Engineer: The target is large ribosomal subunit protein bL33m, from Opisthokonta. Here are the two starting sequences.
Target sequence: MFLTTVNLAAKAKSKYILVQLVSAAGTGYTANRVRLRLAEKLVMLKHDPIVNKHVLFHEKKKIRSV
Starting binder, the first working design: SEDEEYFNMLLRIQMRELVQEIKNLRRNRGFPVSKEAIKLLIYDEILTVFELFNENGDLDIDDEELERHYRKYARMILRELGFDDEEEEEEQ

Backbone model:
Amino acid sequence: MFLTTVNLAAKAKSKYILVQLVSAAGTGYTANRVRLRLAEKLVMLKHDPIVNKHVLFHEKKKIRSV
Amino acid sequence: SEDEEYFNMLLRIQMRELVQEIKNLRRNRGFPVSKEAIKLLIYDEILTVFELFNENGDLDIDDEELERHYRKYARMILRELGFDDEEEEEEQ
């Protein structure tokens, strides 16, 4: 049985996405953060709990739209 | 308001991700994240979402409201992670 799928409402594009940030401390710690979809890739100072200090995190990849 | 709903939604998403990150550190790397580190991470999350909305000019949230969000999530997250038995210890 196949019902119409046109009522799968065209999803409004989310203006936010979830992205993965990677610690520049080389600890392998990653943190996921929301940003605007159209914004530039994130570089931000964040706490890395493995080294117990704030270090730079760089955006690696998009995880999903939110 | 609609903007408050988005702020609250994004904050919930950020906090859920944070809890999973901490659980992964405990489980996969054997790293017990300290209570103080967790509090700092929660505060960083709140500032991140606030800056996102402040950058857009969509929502004006004052310091008292930010502090209220912090206390709420710190209590919830610390309890979930096994630290919350101290909430009824009144200093007063």

Analyst: Every structure and every outcome discussed here is computed, not measured in a laboratory.

Engineer: Trial 1 is E17T + E21Y + F53V, with the first two positions in helix 1 and the third in helix 2. What does this do to the strength of the complex?

Analyst: It is predicted to weaken it greatly, so the working design stays as it was. There, the binder's Glu17 lies on the target's Leu18 and Asn32, hydrogen-bonds to Asn32 and forms a salt bridge with Arg64. Glu21 rests on Ala31 and hydrogen-bonds to the backbone of Asn32, while Phe53 only grazes Tyr16. The model settles on no reliable pose for the variant, so its new contacts can't be read. Losing Glu17's charge opposite Arg64 may contribute, but the three replacements can't be separated.

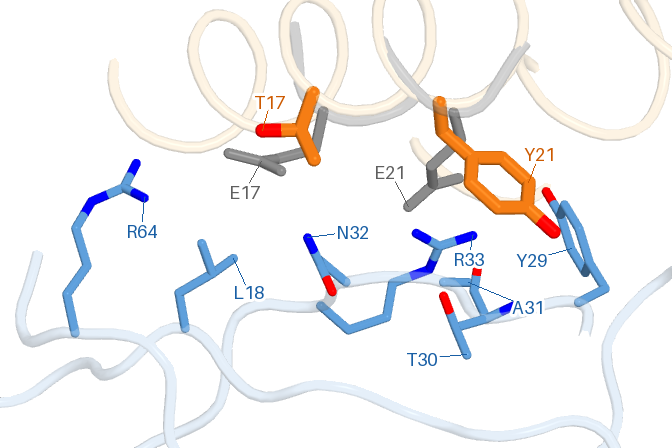
E17T and E21Y on the earlier design's pose, with old side chains gray, new ones orange and target residues blue, among them Leu18, Ala31, Asn32 and Arg64. The close-ups each come from a single predicted structure, whose polar contacts are dashed; the text counts only contacts that most of the models share.

Engineer: Trial 2 is T48D, in helix 2. How does it look for binding?

Analyst: Promising: predicted binding improves, and Asp48 is carried forward. The binder's Thr48 only packs against the target's Arg33. Asp48 keeps that contact and adds salt bridges to Arg33 and Lys46. A negative charge between two positive ones is the likely reason. Elsewhere, the binder's Glu21 now also touches Tyr29.

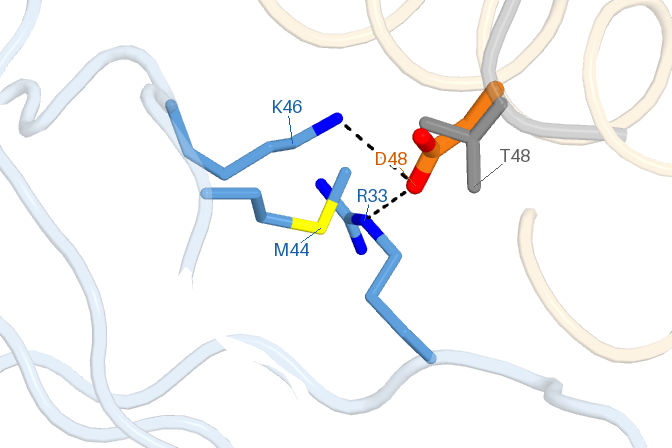
T48D beside the target's Arg33, Met44 and Lys46.

Engineer: Trial 3 is Y6M + E45T + N56D: helix 1, helix 2 and a loop. Is it true that this would leave binding to the target unaffected?

Analyst: No, binding is predicted to drop sharply, and the working design is kept. In it, the binder's Tyr6 packs on the target's Tyr16, Glu45 forms a salt bridge with Arg33, and Asn56 has no lasting contact. The variant yields no trustworthy pose. Methionine lacks the aromatic ring that Tyr6 sets against Tyr16, which may matter, but this trial doesn't isolate it.

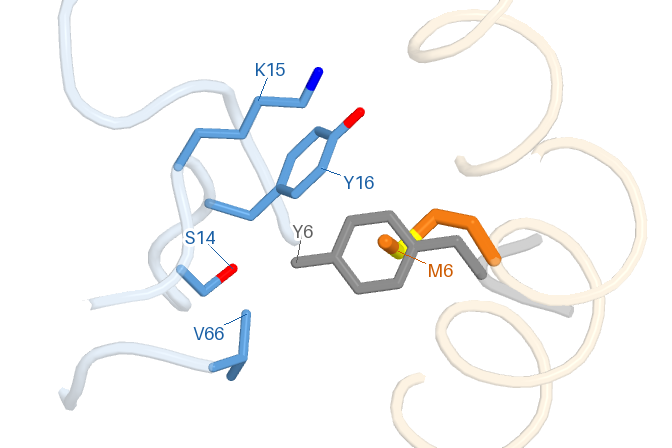
Y6M on the earlier design's pose, near the target's Ser14, Lys15, Tyr16 and Val66.

Engineer: Trial 4 is R29E + L40F + L41A, one position in helix 1 and two in helix 2. Rank it against the working design: which binds the target more strongly?

Analyst: The working design, by a wide predicted margin, so nothing changes. Its Arg29 hydrogen-bonds to the backbone of the target's Thr27, Leu40 packs on His47, and Leu41 covers His47 and Pro49. No dependable pose emerges for the variant. Alanine offers less nonpolar surface than Leu41, a plausible part of the loss, though the blame can't be divided.

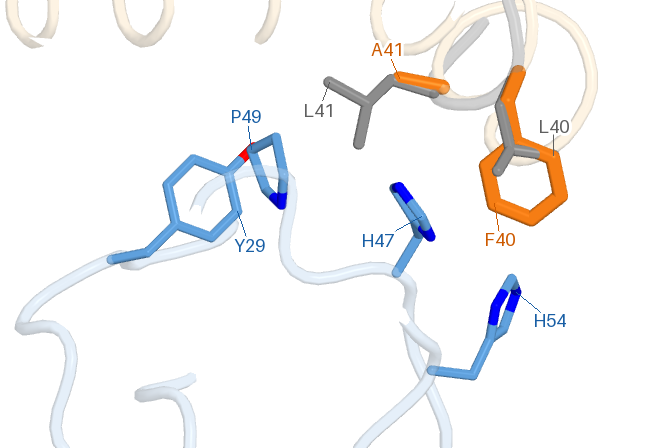
L40F and L41A on the earlier design's pose, near the target's Tyr29, His47, Pro49 and His54.

Engineer: Trial 5 is F31E + E45D, in a loop and helix 2. What is the expected binding outcome relative to the working design?

Analyst: Likely impaired, so the pair is dropped. The binder's Phe31 sits on the target's Pro49 and Ile50; Glu31 holds no lasting contact. Asp45 stays acidic but pairs with Lys46 instead of Arg33. Arg29 gains contact with Ile50, and Arg16 no longer sits near the like-charged Arg64. The likelier cause is a charged side chain replacing a nonpolar one at 31, though the trial doesn't prove it.

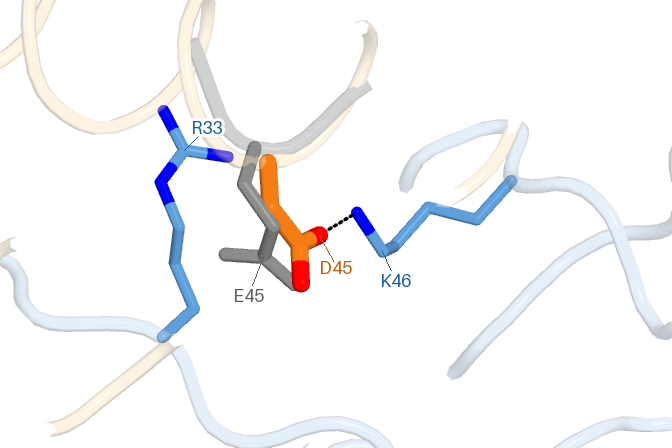
E45D beside the target's Arg33 and Lys46.

Engineer: Trial 6 is R29E + L41W + D48G, the first in helix 1 and the others in helix 2. What does it do to the strength of the complex?

Analyst: It is predicted to weaken it greatly; the working design stands. At stake are Arg29's hydrogen bond to the backbone of the target's Thr27, Leu41's packing on His47 and Pro49, and Asp48's salt bridges to Arg33 and Lys46. The variant's pose is too uncertain to read. Glycine can't supply Asp48's charge, which probably hurts, but the other two changes may hurt as well.

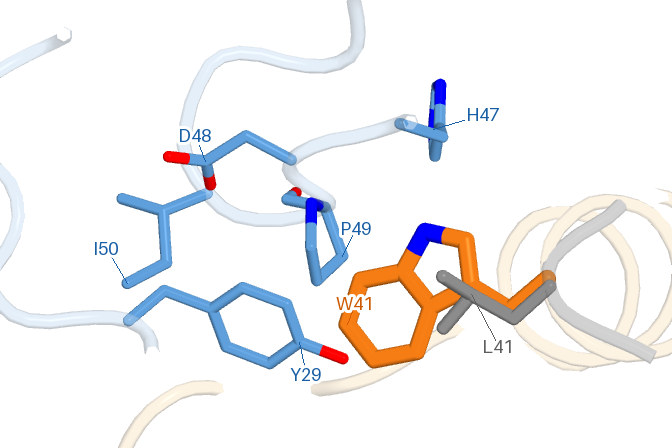
L41W on the earlier design's pose, near the target's Tyr29, His47, Asp48, Pro49 and Ile50.

Engineer: Trial 7 is Q14L + R29L + L52R, with two positions in helix 1 and one in helix 2. How does it look for binding?

Analyst: Poor: predicted binding deteriorates greatly, and none of it is kept. The binder also shifts to a different pose. Gln14 had packed on the target's Arg33 and Val34 and hydrogen-bonded to Val34's backbone; Leu14 packs on His47 instead. Leu29 has no lasting contact. Leu52 had packed on Tyr16, whereas Arg52 touches Pro49 and hydrogen-bonds to His47, both side chain and backbone. Leucine can't replace the side-chain hydrogen bonds of Gln14 or Arg29, a possible factor in the loss.

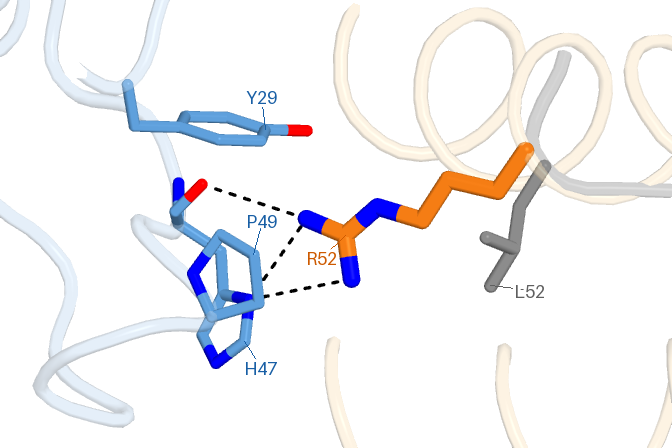
L52R near the target's Tyr29, His47 and Pro49, with the old binder laid onto the new pose.

Engineer: Trial 8 is L40I + E45T + N56D: two positions in helix 2 and one in a loop. Is it true that this would leave binding unaffected?

Analyst: No, binding is predicted to rise, and all three replacements join the working design. Ile40 still packs on the target's His47. Thr45 gives up the salt bridge and scarcely meets Arg33, and Asp56 has no lasting contact. Glu21 now hydrogen-bonds to Tyr29 and to the backbone of Asn32 and packs on Ala31 rather than Tyr29, while Leu10 loses Val34. These contacts don't clearly explain the gain. Glu45 does seem dispensable here, perhaps because Asp48 already pairs with Arg33.

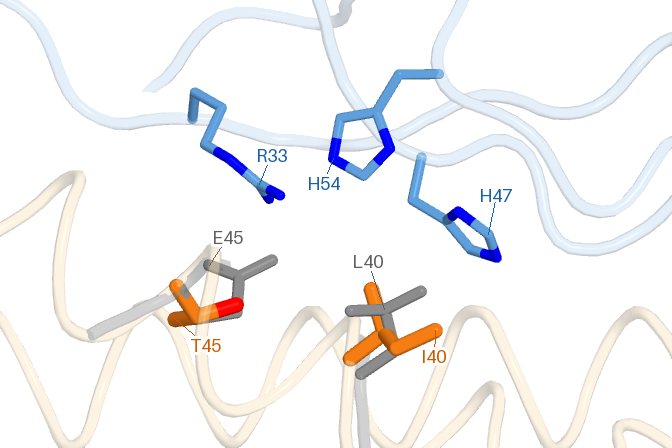
L40I and E45T near the target's Arg33, His47 and His54.

Engineer: Trial 9 is L52F, in helix 2. Rank it against the working design: which binds more strongly?

Analyst: The working design, by a large predicted margin, and Leu52 stays. It packs on the target's Tyr16, Val34 and Arg35. With phenylalanine the model finds no reliable pose. As this is a single replacement, the loss belongs to it; the larger aromatic side chain may simply not fit.

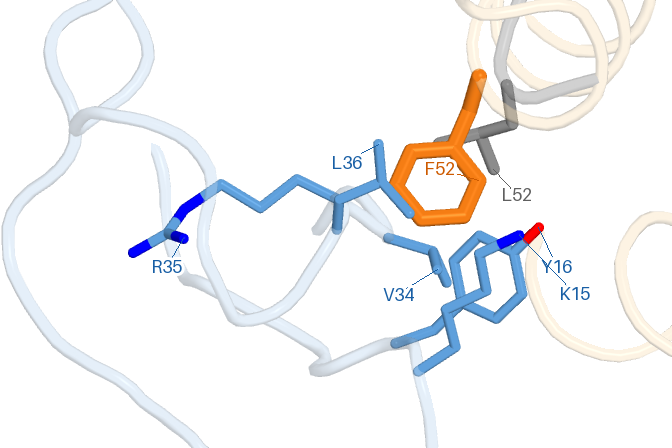
L52F on the earlier design's pose, near the target's Lys15, Tyr16, Val34, Arg35 and Leu36.

Engineer: Trial 10 is L25E + E55A, in helix 1 and a loop. What is the expected outcome relative to the working design?

Analyst: Likely much impaired, so neither is adopted. The binder's Leu25 packs on the target's Tyr29 and Ile50, while Glu55 has no lasting contact. The variant has no trustworthy pose. Placing a charge in Leu25's nonpolar contact is the likelier problem, though E55A came with it.

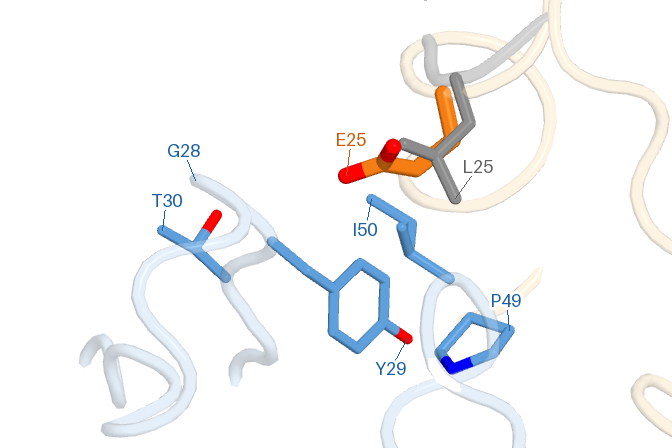
L25E on the earlier design's pose, near the target's Gly28, Tyr29, Thr30, Pro49 and Ile50.

Engineer: Trial 11 is L25W + D44I, in helices 1 and 2. What does it do to the strength of the complex?

Analyst: It is predicted to weaken it greatly, and the working design is unchanged. Besides Leu25's packing, this puts at risk Asp44, which lies against the target's Lys46 and hydrogen-bonds to His54. No pose can be relied on. Isoleucine can neither make that hydrogen bond nor offer a charge to Lys46, but tryptophan's bulk may matter too.

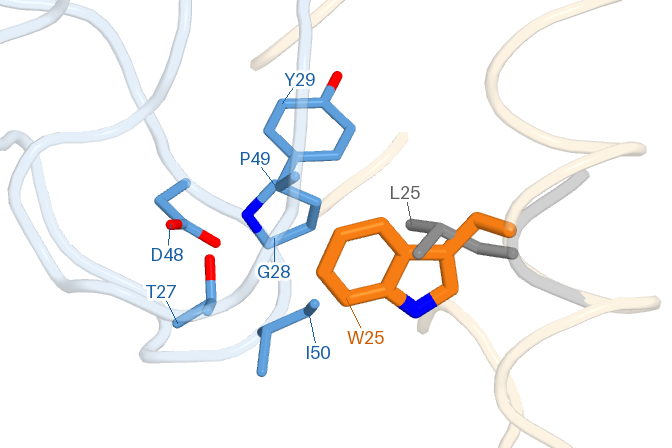
L25W on the earlier design's pose, near the target's Thr27, Gly28, Tyr29, Asp48, Pro49 and Ile50.

Engineer: Trial 12 is F31I, in the loop. How does it look for binding?

Analyst: Unremarkable, with predicted binding about the same, so Phe31 is retained. Ile31 keeps the target's Ile50 but loses Pro49. Asp44 gains contact with His54, and Leu25 loses Ile50. One nonpolar side chain seems able to stand in for another here.

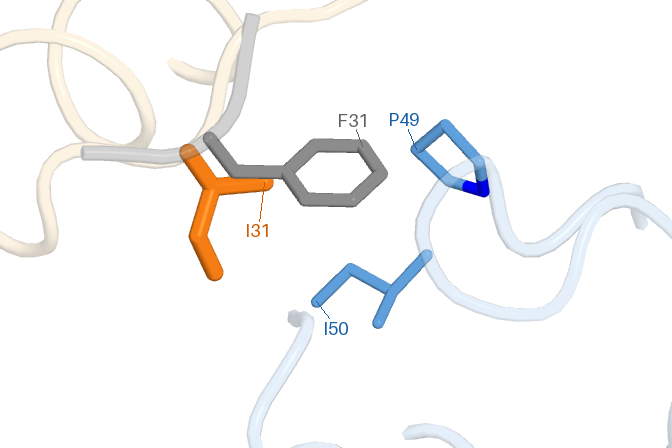
F31I near the target's Pro49 and Ile50.

Engineer: Trial 13 is D44T, in helix 2. Is it true that this would leave binding unaffected?

Analyst: No, binding is predicted to drop sharply, and Asp44 stays. This replacement stands alone, so the loss is its own. The model gives no dependable pose, but threonine lacks the negative charge that suits the target's Lys46, a likely reason.

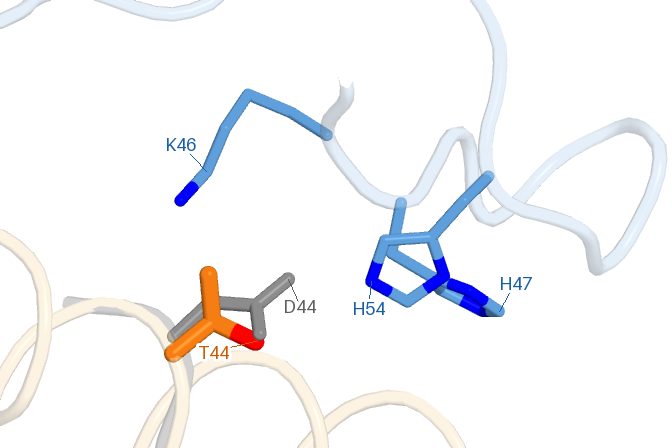
D44T on the earlier design's pose, near the target's Lys46, His47 and His54.

Engineer: Trial 14 is L25I + D48A, in helices 1 and 2. Rank it against the working design: which binds more strongly?

Analyst: The working design, again by a large predicted margin; it goes forward intact. Leu25 packs on the target's Tyr29 and Ile50, and Asp48 bridges Arg33 and Lys46. The variant's pose is unreliable. Alanine removes the charge at 48, which probably costs binding; whether isoleucine at 25 also does remains open.

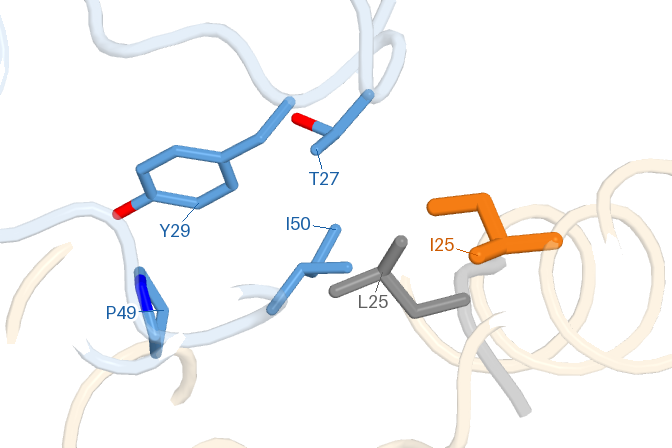
L25I near the target's Thr27, Tyr29, Pro49 and Ile50.

Engineer: Trial 15 is A37S + D60E, in helix 2 and a loop. What is the expected outcome relative to the working design?

Analyst: Likely improved, and both replacements are carried forward. The binder's Ala37 only brushes the target's His47 and Pro49, whereas Ser37 hydrogen-bonds to His47. Residue 60 has no lasting contact before or after. Some contacts disappear: Glu21's hydrogen bond to Tyr29, Leu25's touch on Ile50 and Leu41's on Pro49. The new polar contact may outweigh them, though the pair wasn't split.

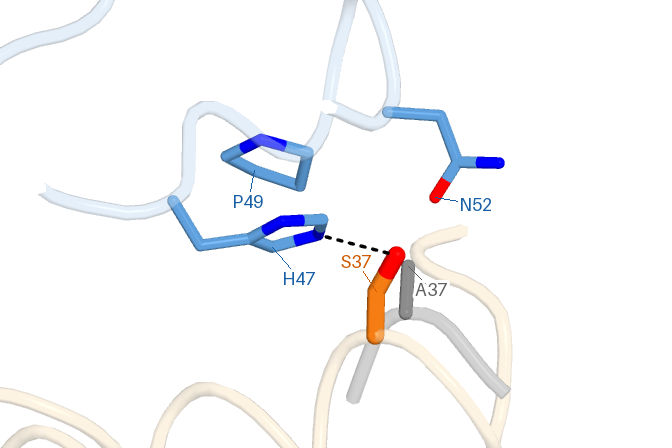
A37S near the target's His47, Pro49 and Asn52.

Engineer: Trial 16 is E2Y + L41Y + D48S, in helix 1 and twice in helix 2. What does it do to the strength of the complex?

Analyst: It is predicted to weaken it greatly, and the working design remains. Position 2 has no lasting contact either way. Tyr41 still packs on the target's His47 and adds a hydrogen bond to it, but Ser48 loses both salt bridges and hardly meets Arg33. Ser37, Ile40 and Asp44 also lose contacts with His47. The missing charge at 48 is a likely contributor, not a proven sole cause.

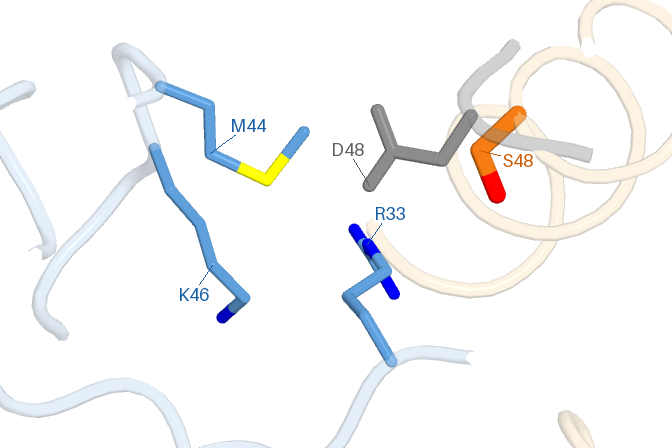
D48S near the target's Arg33, Met44 and Lys46.

Engineer: Which design finishes best overall?

Analyst: The one from trial 15, carrying T48D, L40I, E45T, N56D, A37S and D60E. It is predicted to bind far better than the start.
Final design: SEDEEYFNMLLRIQMRELVQEIKNLRRNRGFPVSKESIKILIYDTILDVFELFNEDGDLEIDDEELERHYRKYARMILRELGFDDEEEEEEQ

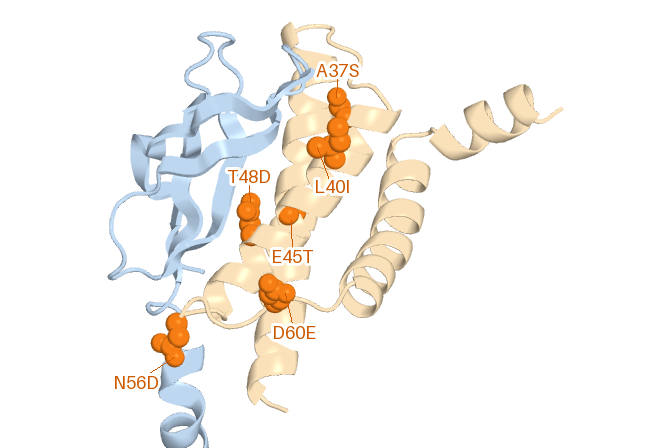
The whole final complex, with the target pale blue, the binder pale orange and the side chains that differ from the start shown as orange spheres.

Engineer: So what does this target want from a binder?

Analyst: The predictions favor acidic side chains in helix 2 facing the target's basic patch. Asp48 suits Arg33 and Lys46: it beats threonine directly, and glycine, alanine and serine appear only in losing combinations. Asp44 suits Lys46 and His54, and threonine alone is costly there. An acid at 45 seems dispensable once Asp48 is present.

Nonpolar positions need the right size as well as character. Leu52 should not become phenylalanine. Leu25 and Leu41 are best left alone, since every replacement tried there lost, though always in company. Position 40 accepts isoleucine, and position 31 takes phenylalanine or isoleucine but probably not glutamate.

In helix 1, Glu17, Glu21, Gln14 and Arg29 make polar contacts worth keeping, and Tyr6 offers an aromatic ring to Tyr16. The evidence for these five comes only from combined replacements. Near His47, a small polar serine at 37 looks useful. Above all, avoid removing the negative charges that face Arg33 and Lys46, or putting charge where the binder meets Tyr29, Pro49 and Ile50.